Mutating a minibinder against a PglD N-terminal domain-containing protein

The starting design is a helical minibinder of 89 residues, and its target is a bacterial PglD N-terminal domain-containing protein, possibly just one domain of it. All structures and outcomes here are computed predictions about the interface, and none is measured.

Target: MKKLVIFGGSGIGMIAASIAEDIGSHEVLGFLNDVIPEGNKIGKYKKYPVIGKTEKYLELLADQSIEFFIAYVGLQNEKETFEKIKEFKIPKERWATLIHPSAIIPKNFCSIGNGVLIAPLAQLSPDVTLNDHCILLANSFVGHDSTIDFFAHVATNGVVGANVHVGKAVHVGSNATIREKIRVGDFALIGSGSVILNDVPSNSIFIGNPGKLLRQK

Starting design: GKKFTEQHELEIKFYYDQYKEYNEEYGFDSEEQAENAAEILERIPEVYENAKNGDEEDIEKLEEIIKALMDMVDNGVDPSDKLMEILSR

Here is the predicted structure of the unmutated complex.
């Protein structure tokens, strides 16, 4: 059985731990965290230890049974996390991809990268590409021929239409909908509940139905 | 003085939702962190209602809250300490 070490804390980290428990694919060893001291526990009902700071991963690499997952995901820390991933000396295949058993993925019709999280009831259509470290939260949907790029995030109930490109480190807010044939530029933020009917420039924030520019970052 | 505007309404609703979504999806690393977030989520609506009703001090607080949350969205800065400071005044 493989072992799982999670960079981060509760929230996405506990979601990742819970999916690993439901799969039965990994023994969750605990968290690497730069704020919570080693020995403390993360979680409310099921608890896991903080086993060290981020840099301890270098020691853990020696154990080939350990895979890693990055749970440093927030509204605007995606860019910092994107840059931090580049600095890690972790081979691509050592990043755990965690797919909840209730997710619906057409067998052999999709490409799914490393370090990906697919939460319960999320659904992919055929010919979808999920690049490394992207996150699909509960009940999200990705239409056919769409790409979710590196570290992009589709939050709970988010809907990505067909032939859409969701750029690197984009955040698609909870219950947002992206119409087919849309390009969402890198580092854009789509507010919760928005309906996106036109292309979204890089580094922009769109909100509303119909989606409109709130501002550039 | 200061007046509550449509821009204030648009911005605070967006930034409040972003703060709430972040906390609900990503959780907290301590009980203190969770308690602070819960207090912030309860008190921002109070400031909003007072500002909407013309309270100039709370309009100023609302602008500070928006700015702190804007920094969270733009730069990834954890707004919790700054928000607690604003709300304690």
């Amino acid at each position: 059985m493989k072992k799982l070490v999670i960079f981060g804390g509760s929230g996405i980290g506990m979601i990742a731990a819970s999916i690993a428990e439901d799969i039965g694919s990994h023994e969750v060893l605990g968290f690497l965290n730069d704020v919570i001291p080693e020995g403390n526990k993360i979680g409310k009902y099921k608890k896991y230890p903080v086993i060290g700071k981020t840099e301890k991963y270098l020691e853990l690499l020696a154990d080939q049974s350990i895979e890693f997952f990055i749970a440093y995901v927030g509204l605007q820390n995606e860019k910092e996390t994107f840059e931090k991933i580049k600095e890690f000396k972790i081979p691509k295949e050592r990043w755990a991809t965690l797919i909840h058993p209730s997710a619906i993925i057409p067998k052999n019709f999709c490409s799914i990268g490393n370090g990906v999280l697919i939460a319960p009831l999320a659904q992919l259509s055929p010919d979808v590409t999920l690049n490394d470290h992207c996150i699909l939260l509960a009940n999200s949907f990705v239409g056919h021929d769409s790409t979710i790029d590196f570290f992009a995030h589709v939050a709970t109930n988010g809907v990505v239409g067909a032939n859409v490109h969701v750029g690197k480190a984009v955040h698609v807010g909870s219950n947002a909908t992206i119409r087919e044939k849309i390009r969402v530029g890198d580092f854009a933020l789509i507010g919760s509940g928005s309906v996106i009917l036109n292309d979204v420039p890089s580094n922009s924030i769109f909100i509303g139905n119909p989606g409109k520019l709130l501002r550039q970052k | 003085g200061k007046k509550f505007t449509e821009q204030h309404e648009l911005e605070i609703k967006f930034y409040y939702d972003q703060y709430k979504e972040y906390n609900e999806e990503y959780g907290f690393d301590s009980e203190e962190q969770a308690e602070n977030a819960a207090e912030i989520l309860e008190r921002i609506p109070e400031v909003y209602e007072n500002a909407k009703n013309g309270d100039e001090e709370d309009i100023e607080k609302l602008e500070e809250i928006i700015k702190a949350l804007m920094d969270m969205v733009d730069n990834g800065v954890d707004p919790s300490d700054k928000l607690m400071e604003i709300l304690s005044r």

The binder sits mainly on its first helix. There F14 lies against target L189, I205, I207 and L214, Y15 hydrogen-bonds to target R215, and E21 to target S174 and S192. Binder Y22, E25, Y26, F28 and D29 meet the target around S10, G11, I12, I36, V73 and G74. From the binder's third helix, M70 and D74 reach target R215. This design is the first baseline, the best so far against which each variant is compared.

Problem: What does Y19F do in the binder's first helix?

Solution: The modelled interface is essentially unchanged, and the baseline stays. Neither ring makes steady contact with the target, so the hydroxyl seems dispensable.

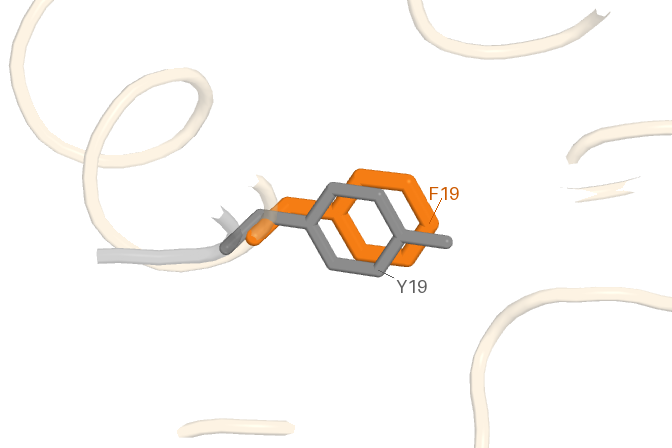
Y19F, with no target residue near enough to draw; close-ups show old side chains in gray, new ones in orange and target residues in blue. Only one of the repeated predictions is pictured each time, with dashes for its possible hydrogen bonds; the description keeps to bonds found in a majority of the models.

Problem: How does M70E/V73S fare in the third helix?

Solution: It underperforms badly in silico and is dropped. Binder M70 rests against target R215, and binder V73 grazes target L189 and I205, among others. With both made polar, the binder cannot be placed reliably. Losing nonpolar surface may be the cause, but neither mutation can be singled out.

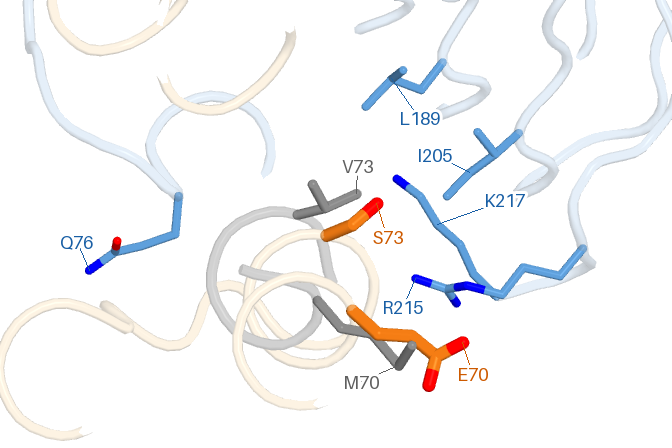
M70E/V73S beside target Q76, L189, I205, R215 and K217.

Problem: What follows from F28L, in the loop after the first helix?

Solution: The modelled interface improves, and this becomes the baseline. The backbone of F28 hydrogen-bonds to target S10, which L28 only brushes. Binder E25 settles against target I12, while binder Y26 gives up target G11 and G74 and meets Y72. The smaller side chain may let this segment reseat, though the contacts do not clearly explain the gain.

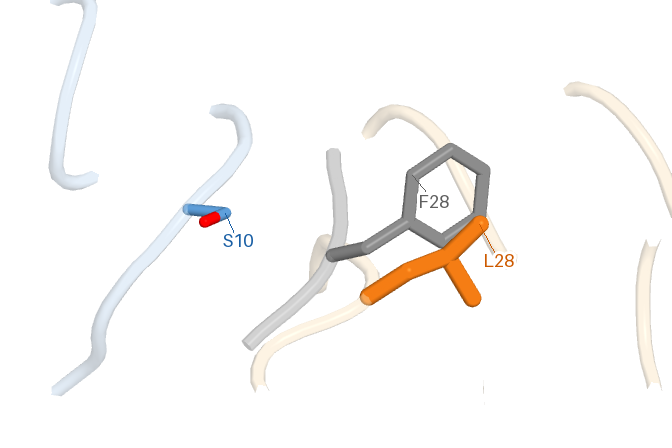
F28L beside target S10.

Problem: What is the effect of D74I in the third helix?

Solution: It is predicted to weaken binding and is not kept. Isoleucine still touches target K217 but cannot form the aspartate's salt bridge to target R215. Binder E11 pairs with that arginine instead, apparently without making up the loss.

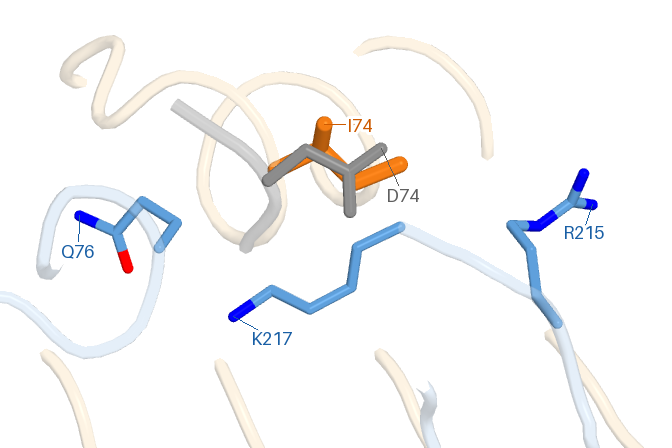
D74I beside target Q76, R215 and K217.

Problem: How does the first helix respond to E21D?

Solution: The modelled interface deteriorates, so glutamate stays. E21 hydrogen-bonds to target S192, whereas D21 merely skims target L75, H171 and S192. Binder E25 also loses hold of target I12. The charge is the same, which suggests that the shorter side chain lacks the reach.

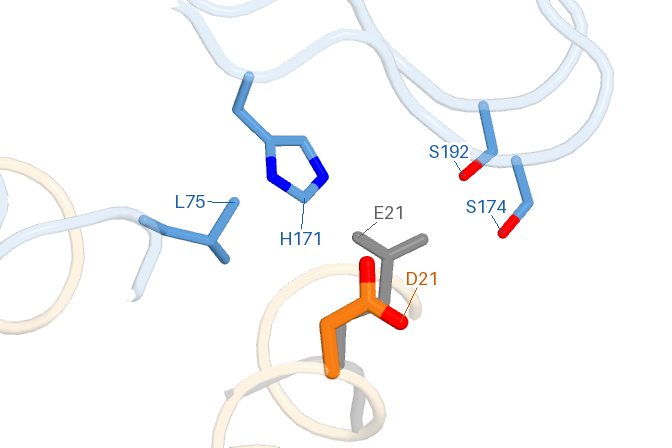
E21D beside target L75, H171, S174 and S192.

Problem: What happens with Y26N at the end of the first helix?

Solution: This variant outperforms the baseline in silico and replaces it, carrying F28L along. Y26 lies against target Y72, Q76 and E78, with a backbone hydrogen bond to Y72, while N26 only grazes target G9, S10 and V73. Those contacts alone do not explain the gain. Binder E21 adds a hydrogen bond to target H171, so removing the ring may let the helix sit better.

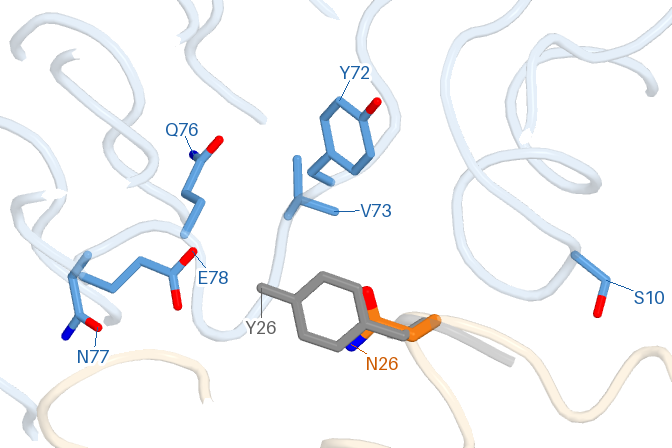
Y26N beside target S10, Y72, V73, Q76, N77 and E78.

Problem: How does D74S compare with the new baseline?

Solution: It is predicted to be damaging and is set aside. Serine keeps touching target K217 but loses the salt bridge to target R215, which binder E11 again takes up. Binder Y15 loses its hydrogen bond to R215, and binder L10 leaves target L214. Polarity without charge seems insufficient here.

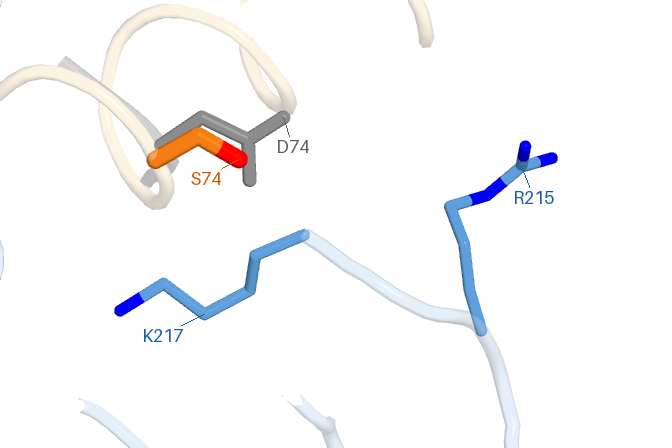
D74S beside target R215 and K217.

Problem: What does D74I do now that Y26N is present?

Solution: The modelled interface deteriorates sharply, and the baseline stands. As before, contact with target K217 survives while the salt bridge to target R215 passes to binder E11. Binder L10 also leaves target L214. In both backgrounds, the position of the negative charge appears to matter.

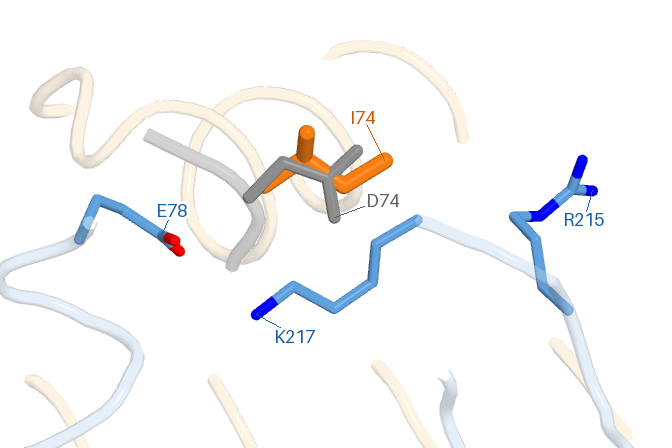
D74I beside target E78, R215 and K217.

Problem: What comes of F14W in the first helix?

Solution: It is predicted to weaken binding greatly and is discarded. Phenylalanine fits against the hydrophobic patch of target L189, I205, I207 and L214, but tryptophan yields no dependable placement of the binder. The larger ring probably does not fit.

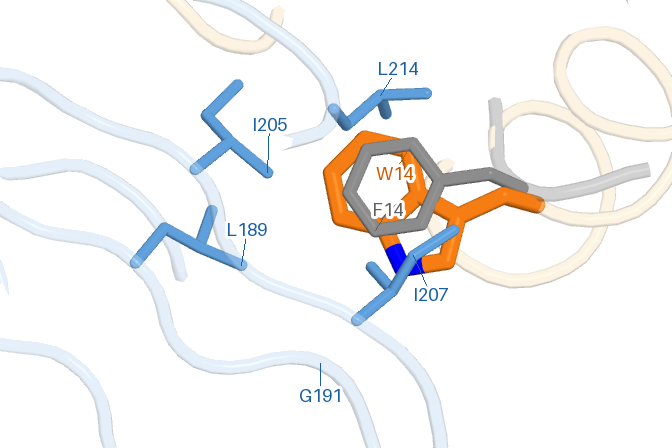
F14W beside target L189, G191, I205, I207 and L214.

Problem: How does the binder's loop take D29Y?

Solution: The variant falls far below the baseline in silico and is rejected. D29 hydrogen-bonds to both the backbone and side chain of target S10 and nestles against target I36 and I42. Y29 holds no steady contact, and binder L10 leaves target L214. A compact carboxylate seems to anchor this loop in a way the ring cannot.

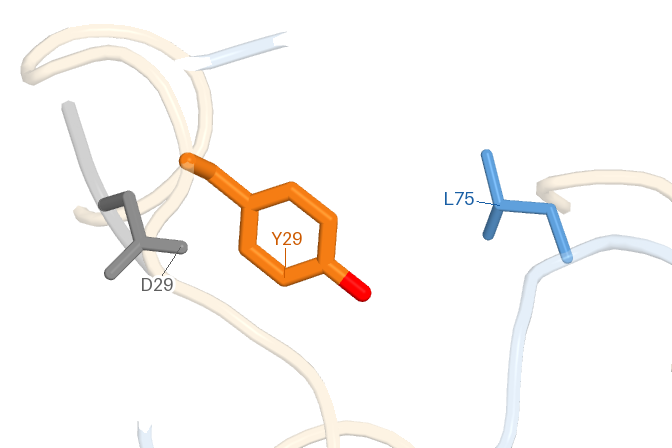
D29Y with target L75, the old binder overlaid on the new pose.

Problem: What does G27Q/D74Q do, in the loop and third helix?

Solution: The pair is predicted to be highly damaging and is not kept. Binder G27 lightly touches target S10 and G11, and D74 pairs with target R215; after mutation, the binder's position is uncertain. Losing that charge fits the earlier variants, but replacing a flexible glycine could also contribute.

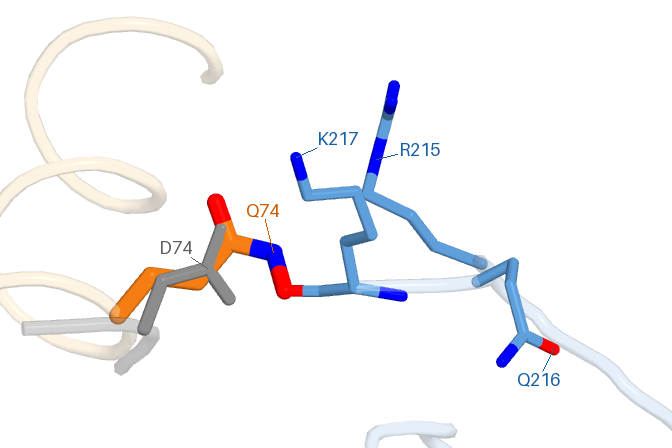
The D74Q mutation beside target R215, Q216 and K217.

Problem: How does E25Q/D29S fare, in the first helix and loop?

Solution: The modelled interface deteriorates severely, leaving the baseline in place. E25 lies against target I12 and shares a backbone hydrogen bond with it, whereas Q25 just skims target S10, V73 and G74. S29 still touches target I36 but loses the bonds to S10. The binder shifts, plausibly because both holds are gone, though blame cannot be divided.

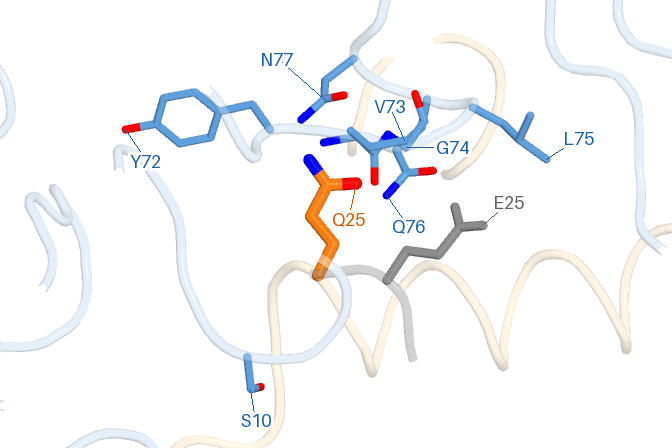
The E25Q mutation beside target S10, Y72, V73, G74, L75, Q76 and N77.

Problem: What is the effect of Q18Y/E25L in the first helix?

Solution: It is predicted to strengthen binding and becomes the baseline. Y18 keeps the glutamine's contact with target L189 and adds a hydrogen bond to target N77. L25 retains the backbone bond and packing with target I12 and also reaches target V73 and L137, nonpolar neighbours that should suit leucine. Binder F14 gains target G191 and binder E21 bonds to target S174, although binder L10 leaves target L214. Either mutation, or both, could account for the gain.

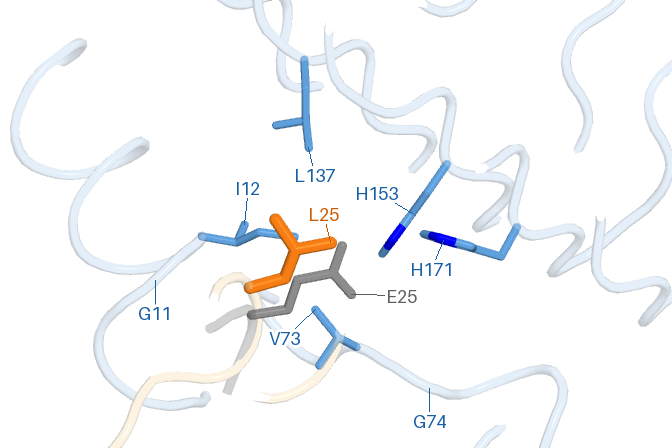
The E25L mutation beside target G11, I12, V73, G74, L137, H153 and H171.

Problem: What follows from L28F/V73E, in the loop and third helix?

Solution: It underperforms heavily in silico and is dropped. F28 regains its backbone bond to target S10, and binder E73 forms salt bridges to target R215 and K217, which valine only grazed. However, binder Y18 leaves target L189, Y22 trades target V73 for Q76, and D29 loses its bond to the target S10 backbone. The new charge pairs may come at the expense of fit elsewhere, but the reversal of F28L could also be responsible.

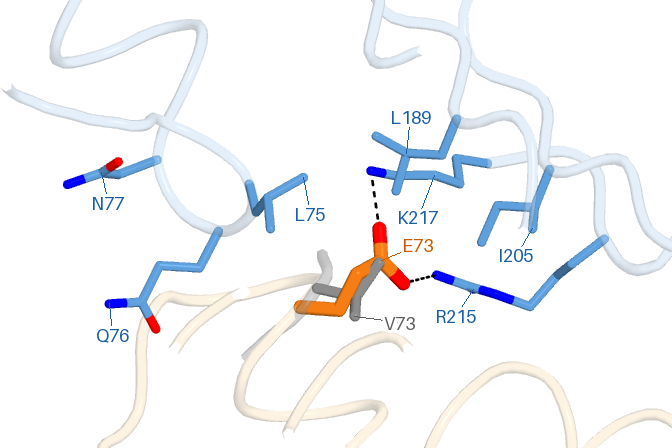
The binder's V73E mutation beside target L75, Q76, N77, L189, I205, R215 and K217.

Problem: How does the first helix take Y22F?

Solution: It is predicted to be tolerated, with no real change, so the baseline stays. Both rings rest against target V73, suggesting that the hydroxyl adds little.

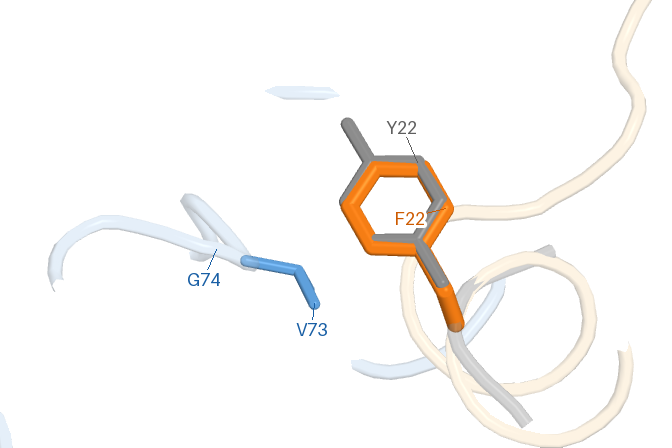
Y22F beside target V73 and G74.

Problem: What does D29V do in the loop?

Solution: The modelled interface deteriorates, and aspartate stays. Valine only brushes target V35 and I36, and its side chain cannot hydrogen-bond to target S10. New bonds from binder Y18 and Y22 around target L75 and Q76 apparently do not compensate, and Y22 loses target V73.

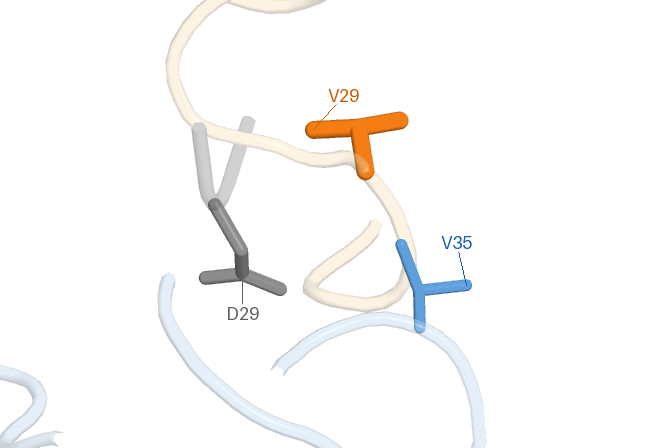
D29V with target V35, the old binder overlaid on the new pose.

The best design overall carries Q18Y/E25L/Y26N/F28L. It far outperforms the start in silico, and its interface is predicted with confidence.

Final design: GKKFTEQHELEIKFYYDYYKEYNELNGLDSEEQAENAAEILERIPEVYENAKNGDEEDIEKLEEIIKALMDMVDNGVDPSDKLMEILSR

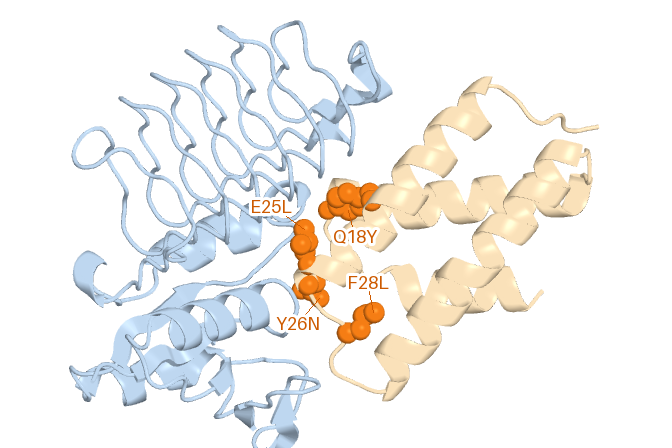
The final complex, with the target pale blue, the binder pale orange and the changed side chains as orange spheres.

For this target, the predictions favor phenylalanine at binder position 14 on the hydrophobic patch around target L189 and I207. They also favor acidic side chains in specific places: glutamate at 21 to reach target H171, S174 and S192, aspartate at 29 to bond with target S10, and aspartate at 74 to pair with target R215, which binder Y15 and M70 also contact.

Tyrosine at 18 and leucine at 25 are favored as a pair, meeting target N77 and L189 and the nonpolar I12, V73 and L137. Asparagine at 26 and leucine at 28 do better than the original aromatic residues, while either phenylalanine or tyrosine serves at 19 and 22. The predictions argue against enlarging F14, shortening E21, or removing the charge from D29 or D74. Polar replacements for binder M70 and V73 also fare poorly, though they are tested only in combination with another mutation.